# An antibody Fv against the loops of a Bacteroidota protein

We began with an antibody Fv modelled against a loop-rich patch of a secretion system C-terminal sorting domain-containing protein from Bacteroidota.

The target: MLRFGTEIVNFIQNNNIMKQKLLFLFFLISSFVFSQTTHQYPWNMQSTNQTINIEIGDTVVWTWGSGTHNLISTGGVESFDSGYHGTGHVFSHTFNLVGSTTFTCSPHASMYGVVNVTDPLSVNDYNIIQLDVYPNPAFDIVNIKLNTLNEDADLEIYNMLGKVVMKKSYDLNAESLSIDISEFATGVYILKVSNSESTSYKRFIKK

The starting design: VH: DVQLQESGPSLVKPSQTLSLTCSVTGDSLTKDDFSWIRKFPGNRLEYMGFVAEDETNVYNPSLKSRISITRDTSKNQYYLDLNSVTTEDTATYYCANNFIQYWGQGTLVTVSA VL: DIVLTQSPATLSVTPGNSVSLSCRASQSVSDNLHWYQQKSHESPRLLIKYASTRLSGIPSRFSGSGSGTDFTLSINSVETEDFGMYFCQQNRRMPFTFGGGTKLEIK

The predicted pose of the binder on its target:
Amino acid sequence: MLRFGTEIVNFIQNNNIMKQKLLFLFFLISSFVFSQTTHQYPWNMQSTNQTINIEIGDTVVWTWGSGTHNLISTGGVESFDSGYHGTGHVFSHTFNLVGSTTFTCSPHASMYGVVNVTDPLSVNDYNIIQLDVYPNPAFDIVNIKLNTLNEDADLEIYNMLGKVVMKKSYDLNAESLSIDISEFATGVYILKVSNSESTSYKRFIKK
Amino acid sequence: DVQLQESGPSLVKPSQTLSLTCSVTGDSLTKDDFSWIRKFPGNRLEYMGFVAEDETNVYNPSLKSRISITRDTSKNQYYLDLNSVTTEDTATYYCANNFIQYWGQGTLVTVSA
Amino acid sequence: DIVLTQSPATLSVTPGNSVSLSCRASQSVSDNLHWYQQKSHESPRLLIKYASTRLSGIPSRFSGSGSGTDFTLSINSVETEDFGMYFCQQNRRMPFTFGGGTKLEIK
């Protein structure tokens, strides 16, 4: 038998609170999970100006065609070197840094390309707050850069369990902030910056 | 069954060009890269370079001004030319396939006046 | 150039005993290290590719291990046909290079 009044209201309220927590956890989980896509590319004498556009955390897998090749980074944010291998070899690299990395086959000048890595969390439909976090990965200090705003903002940092590990308010005229993260555990964190009009998120990695 | 066989002169005079041929029989390896390797007196092995299936070359930098590695895929033949030889080029010369798995028998070339 | 240093230069062993041959690289070659055997009056024979992958037809008593700069070829229960020269070779970077060799001989 259902009790009336208080139990129904408590059930509705608990459902709303649990729904908000579940949506937040789903949002955090989605941010971690969708970074795990694998992209397949050939590596042969026809691999000229191979342009690869992926998201942070994605893996590129190259499969050798005929002949002897290496695959070596030549510039940019990541570094890798397959060494020389023959037909059918499979080489993979997981990209964890936003930016571009060029690569080549050292003896075969016609074989080259670029991997462009973007962070999908840096694209936001509500662009009143422009938010940058650097360096990423960070060691002991993370720097936060905001555009100039018309109102104060709230800053929160979450760990991967959704727990707030830092909470601050900043006044209207702040353009940059350094945060000491030396006591943070190694892992992935979400920075949330919000005001009454908009919210921006940025992911960073503590090493 | 794949067989590689080196052929060419066993004696070359200093300042001349050393020219060797590698003949491949049995299965066709037209998609492979082919290498030349030499073994000096005293058992030191030196990788000389390879020719790719598209006829591009990769040479040991120590030899790149003197060496040419070419191929004739229709004959399954691969060629080494080493210019301006000296007595220090006396060695046993081997051809080999892509992974340096199949080696020829080797041919001793002596550079002597 | 990447220098490969093999030790010992000569290894004397009684058949039936096990041995290990060392190859050390002057810089990392990852797993791009290969092992060859050369017997008297024969061409070199590839035994192990990419540090640990034994080729088809190579007896199981041969095994390779290591990565980076420190590599080992192991022969369990040496047989009389195993005596000869052993070379390591790297194909991580041009020029590809060989070690100076280890002579395995009967004690």
């Amino acid at each position: 038998m259902l009790r009336f009044g208080t139990e129904i209201v408590n059930f509705i309220q608990n459902n709303n609170i649990m729904k908000q927590k579940l949506l937040f956890l789903f949002f955090l989980i989605s941010s971690f999970v969708f970074s795990q896509t694998t992209h397949q590319y050939p590596w042969n004498m026809q691999s000229t100006n191979q342009t690869i556009n992926i998201e942070i955390g994605d893996t590129v897998v190259w499969t050798w065609g005929s002949g002897t090749h290496n695959l070596i980074s030549t510039g940019g944010v990541e570094s890798f070197d397959s060494g020389y291998h023959g037909t059918g070899h499979v080489f993979s690299h997981t990209f964890n840094l936003v930016g571009s990395t060029t690569f080549t086959c050292s003896p075969h000048a016609s074989m080259y390309g670029v991997v462009n890595v973007t962070d999908p969390l840096s694209v936001n439909d509500y662009n009143i707050i422009q938010l940058d976090v650097y360096p990423n990965p960070a060691f002991d200090i993370v720097n936060i850069k905001l555009n100039t705003l018309n109102e104060d903002a709230d800053l929160e940092i979450y760990n991967m369990l959704g727990k707030v590990v830092m909470k601050k308010s900043y006044d209207l005229n702040a353009e940059s902030l350094s945060i000491d993260i030396s006591e943070f555990a190694t892992g992935v964190y979400i920075l949330k910056v919000s005001n009454s009009e908009s919210t921006s998120y940025k992911r960073f990695i503590k090493k | 069954d794949v067989q590689l066989q080196e052929s060419g002169p066993s004696l070359v005079k200093p300042s001349q060009t050393l020219s060797l041929t590698c003949s491949v029989t049995g299965d066709s390896l037209t998609k492979d890269d082919f290498s030349w390797i030499r073994k000096f007196p005293g058992n030191r092995l030196e990788y000389m370079g390879f020719v790719a299936e598209d006829e591009t070359n990769v040479y040991n930098p120590s030899l790149k001004s003197r060496i040419s590695i070419t191929r004739d895929t229709s004959k399954n033949q691969y060629y080494l030319d080493l210019n301006s030889v000296t007595t220090e080029d006396t060695a046993t010369y081997y051809c080999a396939n892509n992974f340096i798995q199949y080696w020829g028998q080797g041919t001793l070339v002596t550079v002597s006046a | 150039d990447i220098v490969l240093t093999q030790s010992p230069a000569t290894l004397s062993v009684t058949p039936g005993n096990s041995v290990s041959l060392s190859c050390r690289a002057s810089q990392s070659v990852s797993d791009n290290l290969h092992w060859y055997q050369q017997k008297s009056h024969e061409s070199p024979r590839l035994l192990i590719k990419y540090a640990s992958t034994r080729l088809s037809g190579i007896p199981s008593r041969f095994s390779g291990s290591g990565s980076g700069t420190d590599f080992t070829l192991s022969i369990n229960s040496v047989e009389t046909e195993d005596f000869g020269m052993y070379f390591c070779q790297q194909n991580r970077r041009m020029p590809f290079t060989f070690g100076g060799g280890t002579k395995l001989e009967i004690k």

Binder residues here carry VH or VL and are numbered sequentially along each chain. VL Asn32, Tyr50, Asn91 and Phe96 gathered around target Tyr84, while VL Arg92 and Arg93 formed salt bridges with target Asp81. VH covered target Met45, Ser66 to Thr68, His85, Gly86, Pro107 and His108.

Every structure and outcome reflects a prediction model's view, not a lab result. Each trial was built on, and compared with, the best design so far, which I'll call the incumbent.

## Around target Asp81, Thr68 and Pro107

The first trial was VL R92K, in CDR-L3, and it likely won on binding against the starting design. Arginine had rested against target Asp81, hydrogen-bonded to its backbone and formed a salt bridge with it. Lysine kept the positive charge, the packing and the hydrogen bond but lost the bridge, so the contacts didn't explain the gain. This variant became the incumbent.

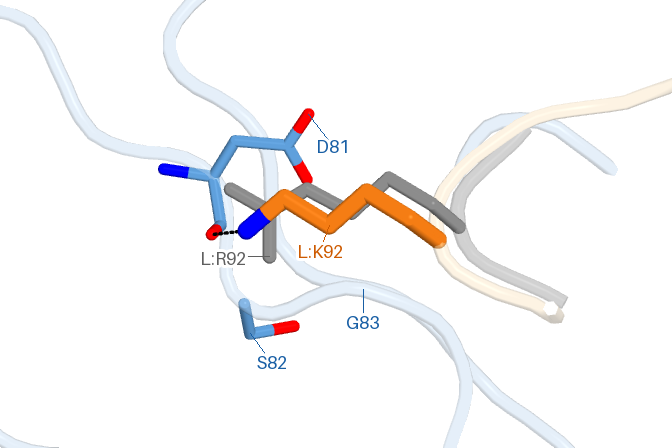
VL R92K beside target Asp81, Ser82 and Gly83, with the old side chain gray, the new one orange and target residues blue. The close-ups each come from a single predicted structure, whose polar contacts are dashed; some don't hold up in repeat predictions, and the text doesn't count them.

What did VH T56S, in CDR-H2, do to this binder? It left predicted affinity about the same. Threonine had leaned on target His108, whereas serine, a methyl group smaller, only grazed it and Pro107. VH Asp33 also stopped packing against target Thr68. Apparently neither contact counted for much, and the incumbent stayed.

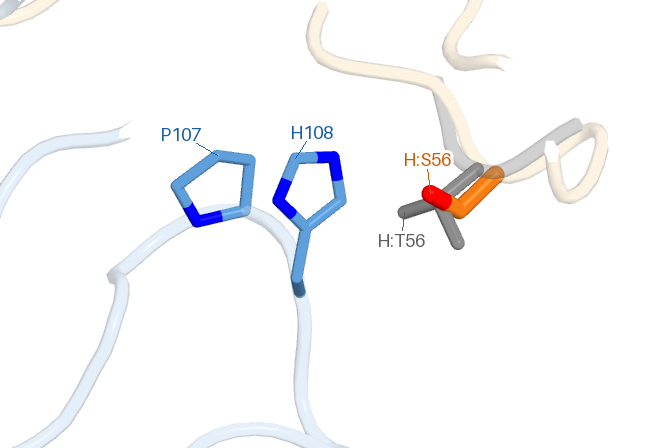
VH T56S with target Pro107 and His108.

The variant pairing VH D33G in CDR-H1 with VL F96L in CDR-L3 was expected to bind far less tightly than the incumbent. The aspartate had lain against target Gly67 and Thr68, hydrogen-bonding to the latter, and the phenylalanine had met target Tyr84. Removing a polar anchor and an aromatic ring may have loosened both chains, but the variant couldn't be placed reliably, and neither substitution could be singled out.

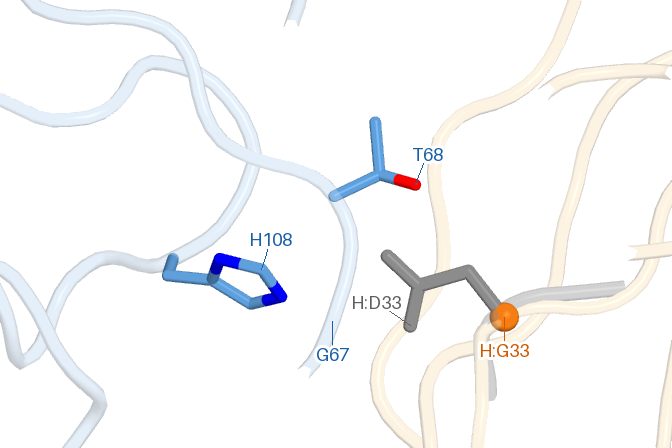
VH D33G laid onto the earlier design's pose, with target Gly67, Thr68 and His108.

Taken together, VH F50P in CDR-H2 and VL D31A in CDR-L1 appeared to disfavor binding strongly in the prediction. Neither original residue had touched the target consistently, and the variant's position was uncertain, so contacts offered no explanation. Proline restricts the backbone and lacks an amide hydrogen, so it may have distorted the base of the loop, though the alanine could also have contributed.

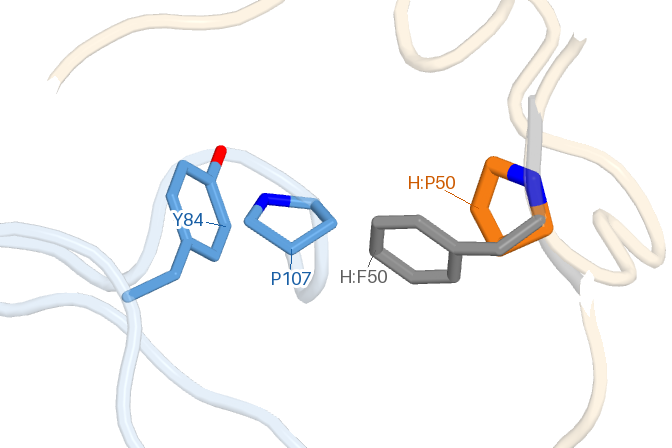
VH F50P superimposed on the earlier design's pose, with target Tyr84 and Pro107.

Against the incumbent, VH V58H in CDR-H2 likely tied on binding. Histidine sat against target Pro107 as valine had, while VH Asp33 lost its packing with target Thr68. The proline seemed to accept either a branched or a flat neighbor, and the incumbent kept its valine.

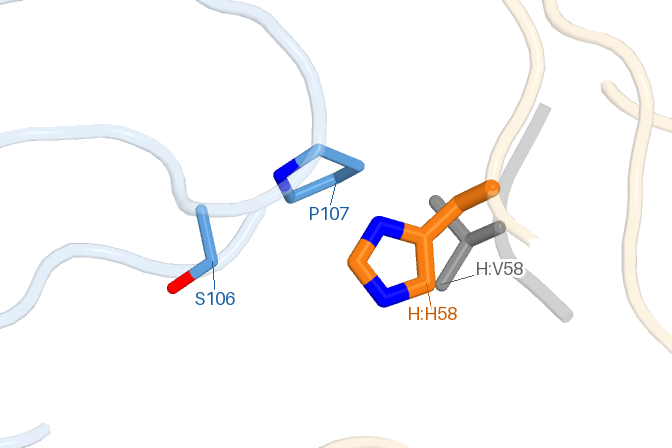
VH V58H near target Ser106 and Pro107.

Back in CDR-L3, VL K92L lowered predicted affinity sharply. Leucine gave up lysine's packing and backbone hydrogen bond at target Asp81 and merely brushed the stretch from there to Tyr84. Hydrogen bonds from VH Glu53 to target Ser66 and from VL Tyr50 to target Tyr84 went too. Notice what arginine and lysine shared: a long chain with a positive, hydrogen-donating tip. That was probably what this acidic spot needed.

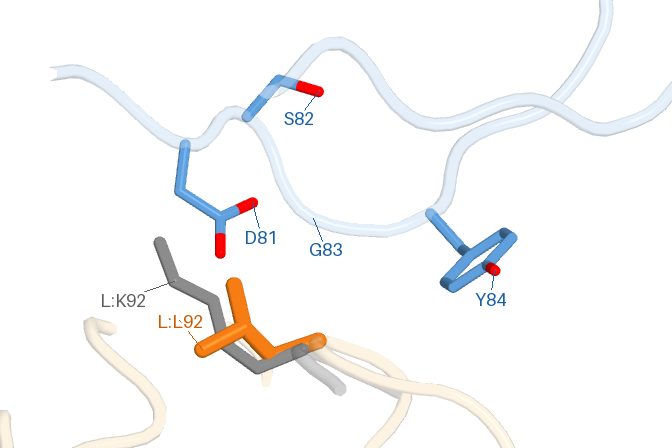
VL K92L alongside target Asp81, Ser82, Gly83 and Tyr84.

One position along, the VL R93I variant was expected to bind far less tightly than the incumbent. Arginine had supplied the remaining salt bridge to target Asp81, and isoleucine found no lasting contact. A hydrocarbon cannot pair with a carboxylate, which plausibly explained the drop. Both positive residues stayed.

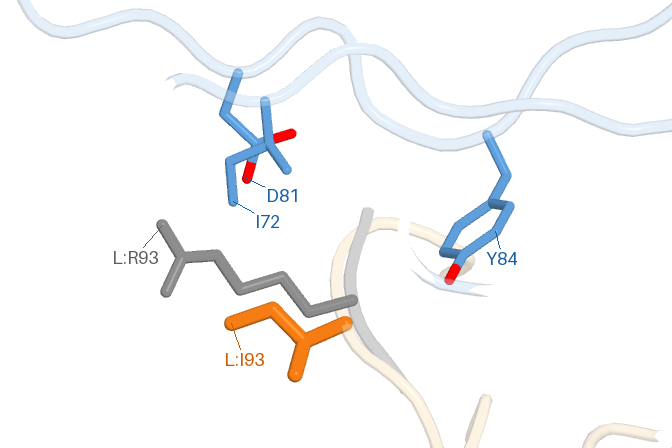
VL R93I with target Ile72, Asp81 and Tyr84.

## The CDR-H2 and CDR-H3 surface

As a pair, VH V58H and VH F99L appeared to favor binding in the model, and both were carried forward. In CDR-H3, phenylalanine had rested on target Gly86; leucine instead settled against target Thr68 and His85. The histidine maintained contact with target Pro107, while VH Asp33 lost its packing with target Gly67 and its hydrogen bonds to Thr68. Since V58H alone had tied, I'd infer that the smaller leucine fitted better, perhaps with help from the histidine.

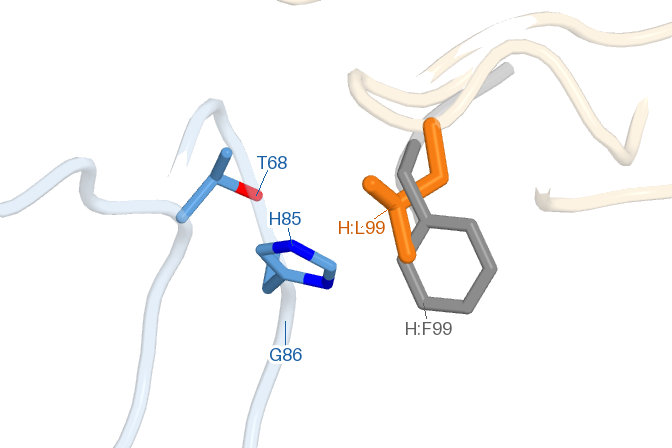
VH F99L among target Thr68, His85 and Gly86.

Against that new incumbent, VH E55G in CDR-H2 with VH I100L in CDR-H3 likely won on binding. Neither position held a stable target contact before or after. Elsewhere, VH Asp32 gained a hydrogen bond to the backbone of target Thr68 and VH Glu53 came against target Met45, while VH Lys31 and Asn98 lost packing with target Ser66 and Thr68, respectively. The loops may have resettled, though we can't say through which substitution. Both were kept.

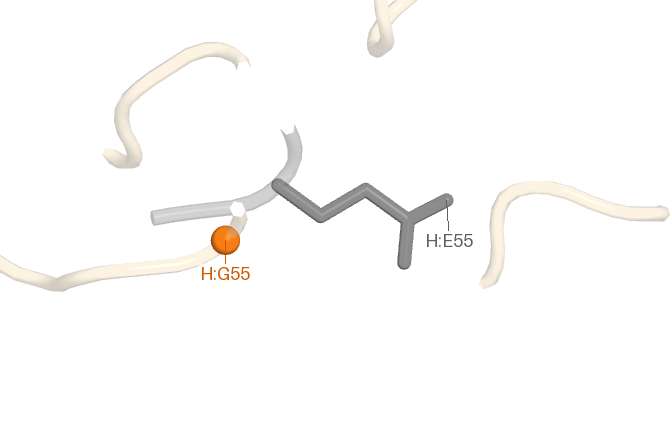
VH E55G, with no target residue near enough to draw.

And what did VH E53K and D54M, neighbors in CDR-H2, do? They greatly lowered computed affinity. Both acidic residues had lain against target Met45. The new methionine still did, but the lysine only skimmed target Ser66. Meanwhile, VH Asp32 lost its hydrogen bonds to target Thr68, and VH Asp33 lost one to target His108. Replacing two negative charges with one positive may have disturbed the adjoining CDR-H1.

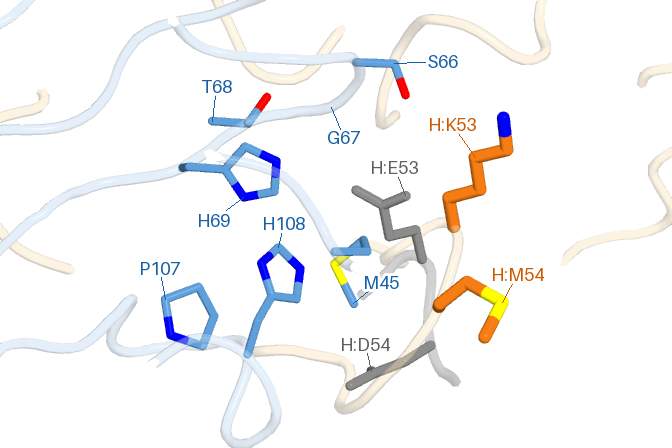
VH E53K and D54M with target Met45, Ser66 to His69, Pro107 and His108.

## Around target Tyr84

The VL N32D variant, in CDR-L1, was predicted to bind less tightly than the incumbent. Asparagine had hydrogen-bonded to the backbone of target Tyr84; aspartate made only glancing contact with target Ser82, Gly83 and His85. The two side chains have nearly the same shape, so the likely cause was trading an amide donor for a charged acceptor.

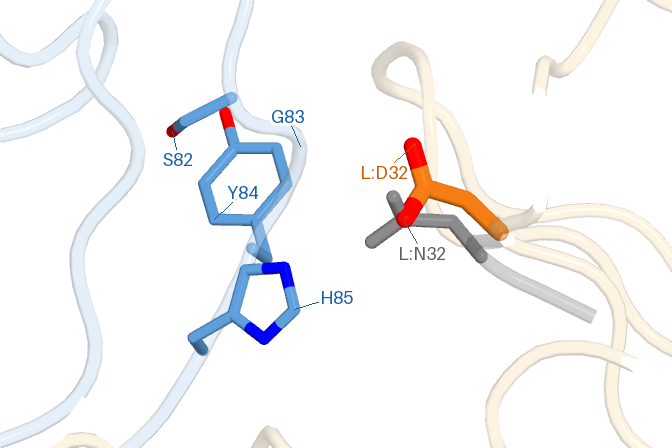
VL N32D beside target Ser82, Gly83, Tyr84 and His85.

Taken on its own, VL N91Q in CDR-L3 appeared to weaken modelled binding. The backbone-to-backbone hydrogen bond with target Tyr84 survived, but the side chain's packing and its own bond to that backbone did not. CDR-H1 also lost hydrogen bonds to target Thr68 and His108. One extra methylene probably carried the amide out of position.

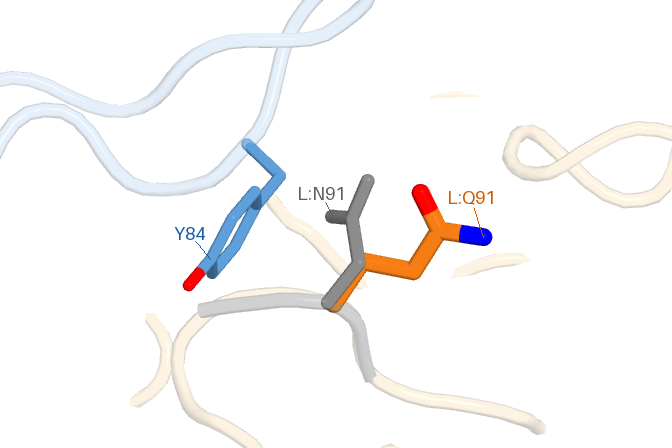
VL N91Q with target Tyr84.

Against the incumbent, VH L99P with VL N91S likely lost on binding by a wide margin. Proline hardly reached target Thr68 and gave up His85, while serine, like glutamine, retained only the main-chain bond to target Tyr84. VH exchanged several hydrogen bonds around target Ser66, Thr68 and His108, evidently without making up the difference. Either shorter side chain could have cost useful packing.

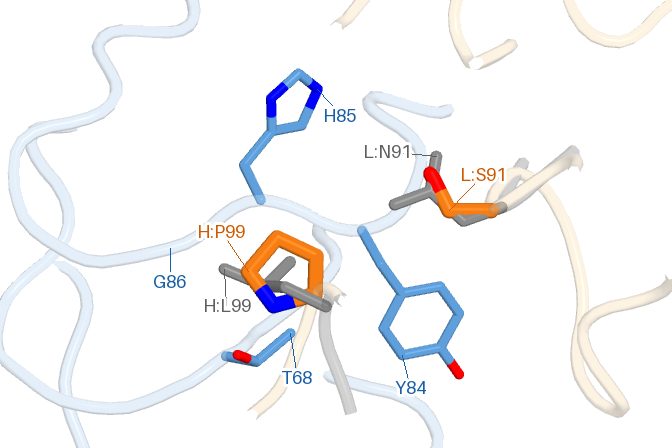
VL N91S and VH L99P with target Thr68, Tyr84, His85 and Gly86.

## Around target His108 and Thr68

Here's what VH A52T, in CDR-H2, did to this binder: it raised predicted affinity. Alanine had scarcely reached target His108, whereas threonine fitted against both that ring and Pro107. The slightly larger, branched side chain seemed to fill spare room without displacing other contacts, and it joined the incumbent.

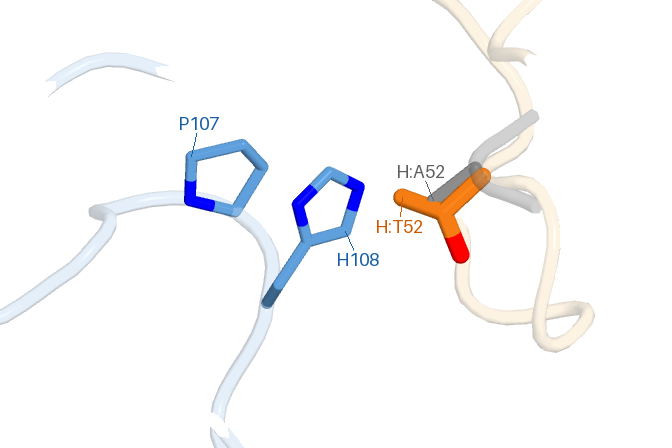
VH A52T beside target Pro107 and His108.

The variant with VH D32S and D33T, in CDR-H1, was expected to bind far less tightly than the incumbent. VH Asp32 had touched target Gly67 and hydrogen-bonded to Thr68, and VH Asp33 had bonded to target His108. Serine held no consistent contact, and threonine only grazed target Thr68. Packing also lapsed between VH Leu99 and target Thr68, and between VL Met94 and target Tyr84. Short hydroxyl side chains apparently lacked the reach or charge of the carboxylates, and the aspartates stayed.

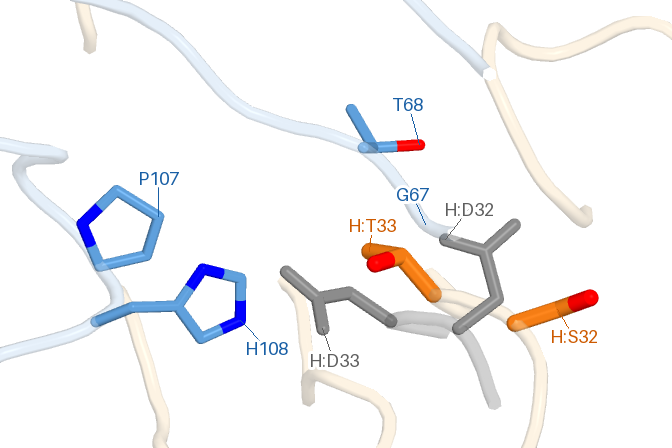
VH D32S and D33T with target Gly67, Thr68, Pro107 and His108.

## The interface as a whole

The best design carried VL R92K together with VH A52T, E55G, V58H, F99L and I100L, and it was predicted to bind far better than the start, with a confidently modelled interface.

Its sequence: VH: DVQLQESGPSLVKPSQTLSLTCSVTGDSLTKDDFSWIRKFPGNRLEYMGFVTEDGTNHYNPSLKSRISITRDTSKNQYYLDLNSVTTEDTATYYCANNLLQYWGQGTLVTVSA VL: DIVLTQSPATLSVTPGNSVSLSCRASQSVSDNLHWYQQKSHESPRLLIKYASTRLSGIPSRFSGSGSGTDFTLSINSVETEDFGMYFCQQNKRMPFTFGGGTKLEIK

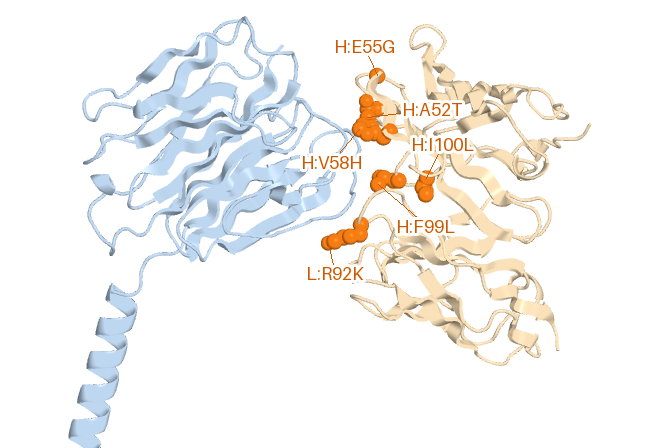
The final complex, with the target pale blue, the binder pale orange and side chains that differ from the start as orange spheres.

So what did this target want? At target Asp81, the predictions favored long, positive side chains, namely VL Lys92 and Arg93. At target Tyr84, they favored short amides, VL Asn32 and Asn91, bonding to its backbone, accompanied by VL Tyr50 and by packing from VL Met94 and Phe96.

On the other chain, they favored the acidic pair VH Asp32 and Asp33 facing target Thr68 and His108, a compact VH Thr52 against target Pro107 and His108, and an aliphatic VH Leu99 between target Thr68 and His85. VH Gly55 and Leu100 helped as a pair, apparently indirectly, while VH positions 56 and 58 tolerated the alternatives tried.

They argued against hydrophobic replacements facing target Asp81 and against changing the charge or length of those asparagines. On the evidence of paired substitutions only, they also discouraged proline at VH 50 or 99, and removing the acidic pairs at VH 32 and 33 or VH 53 and 54.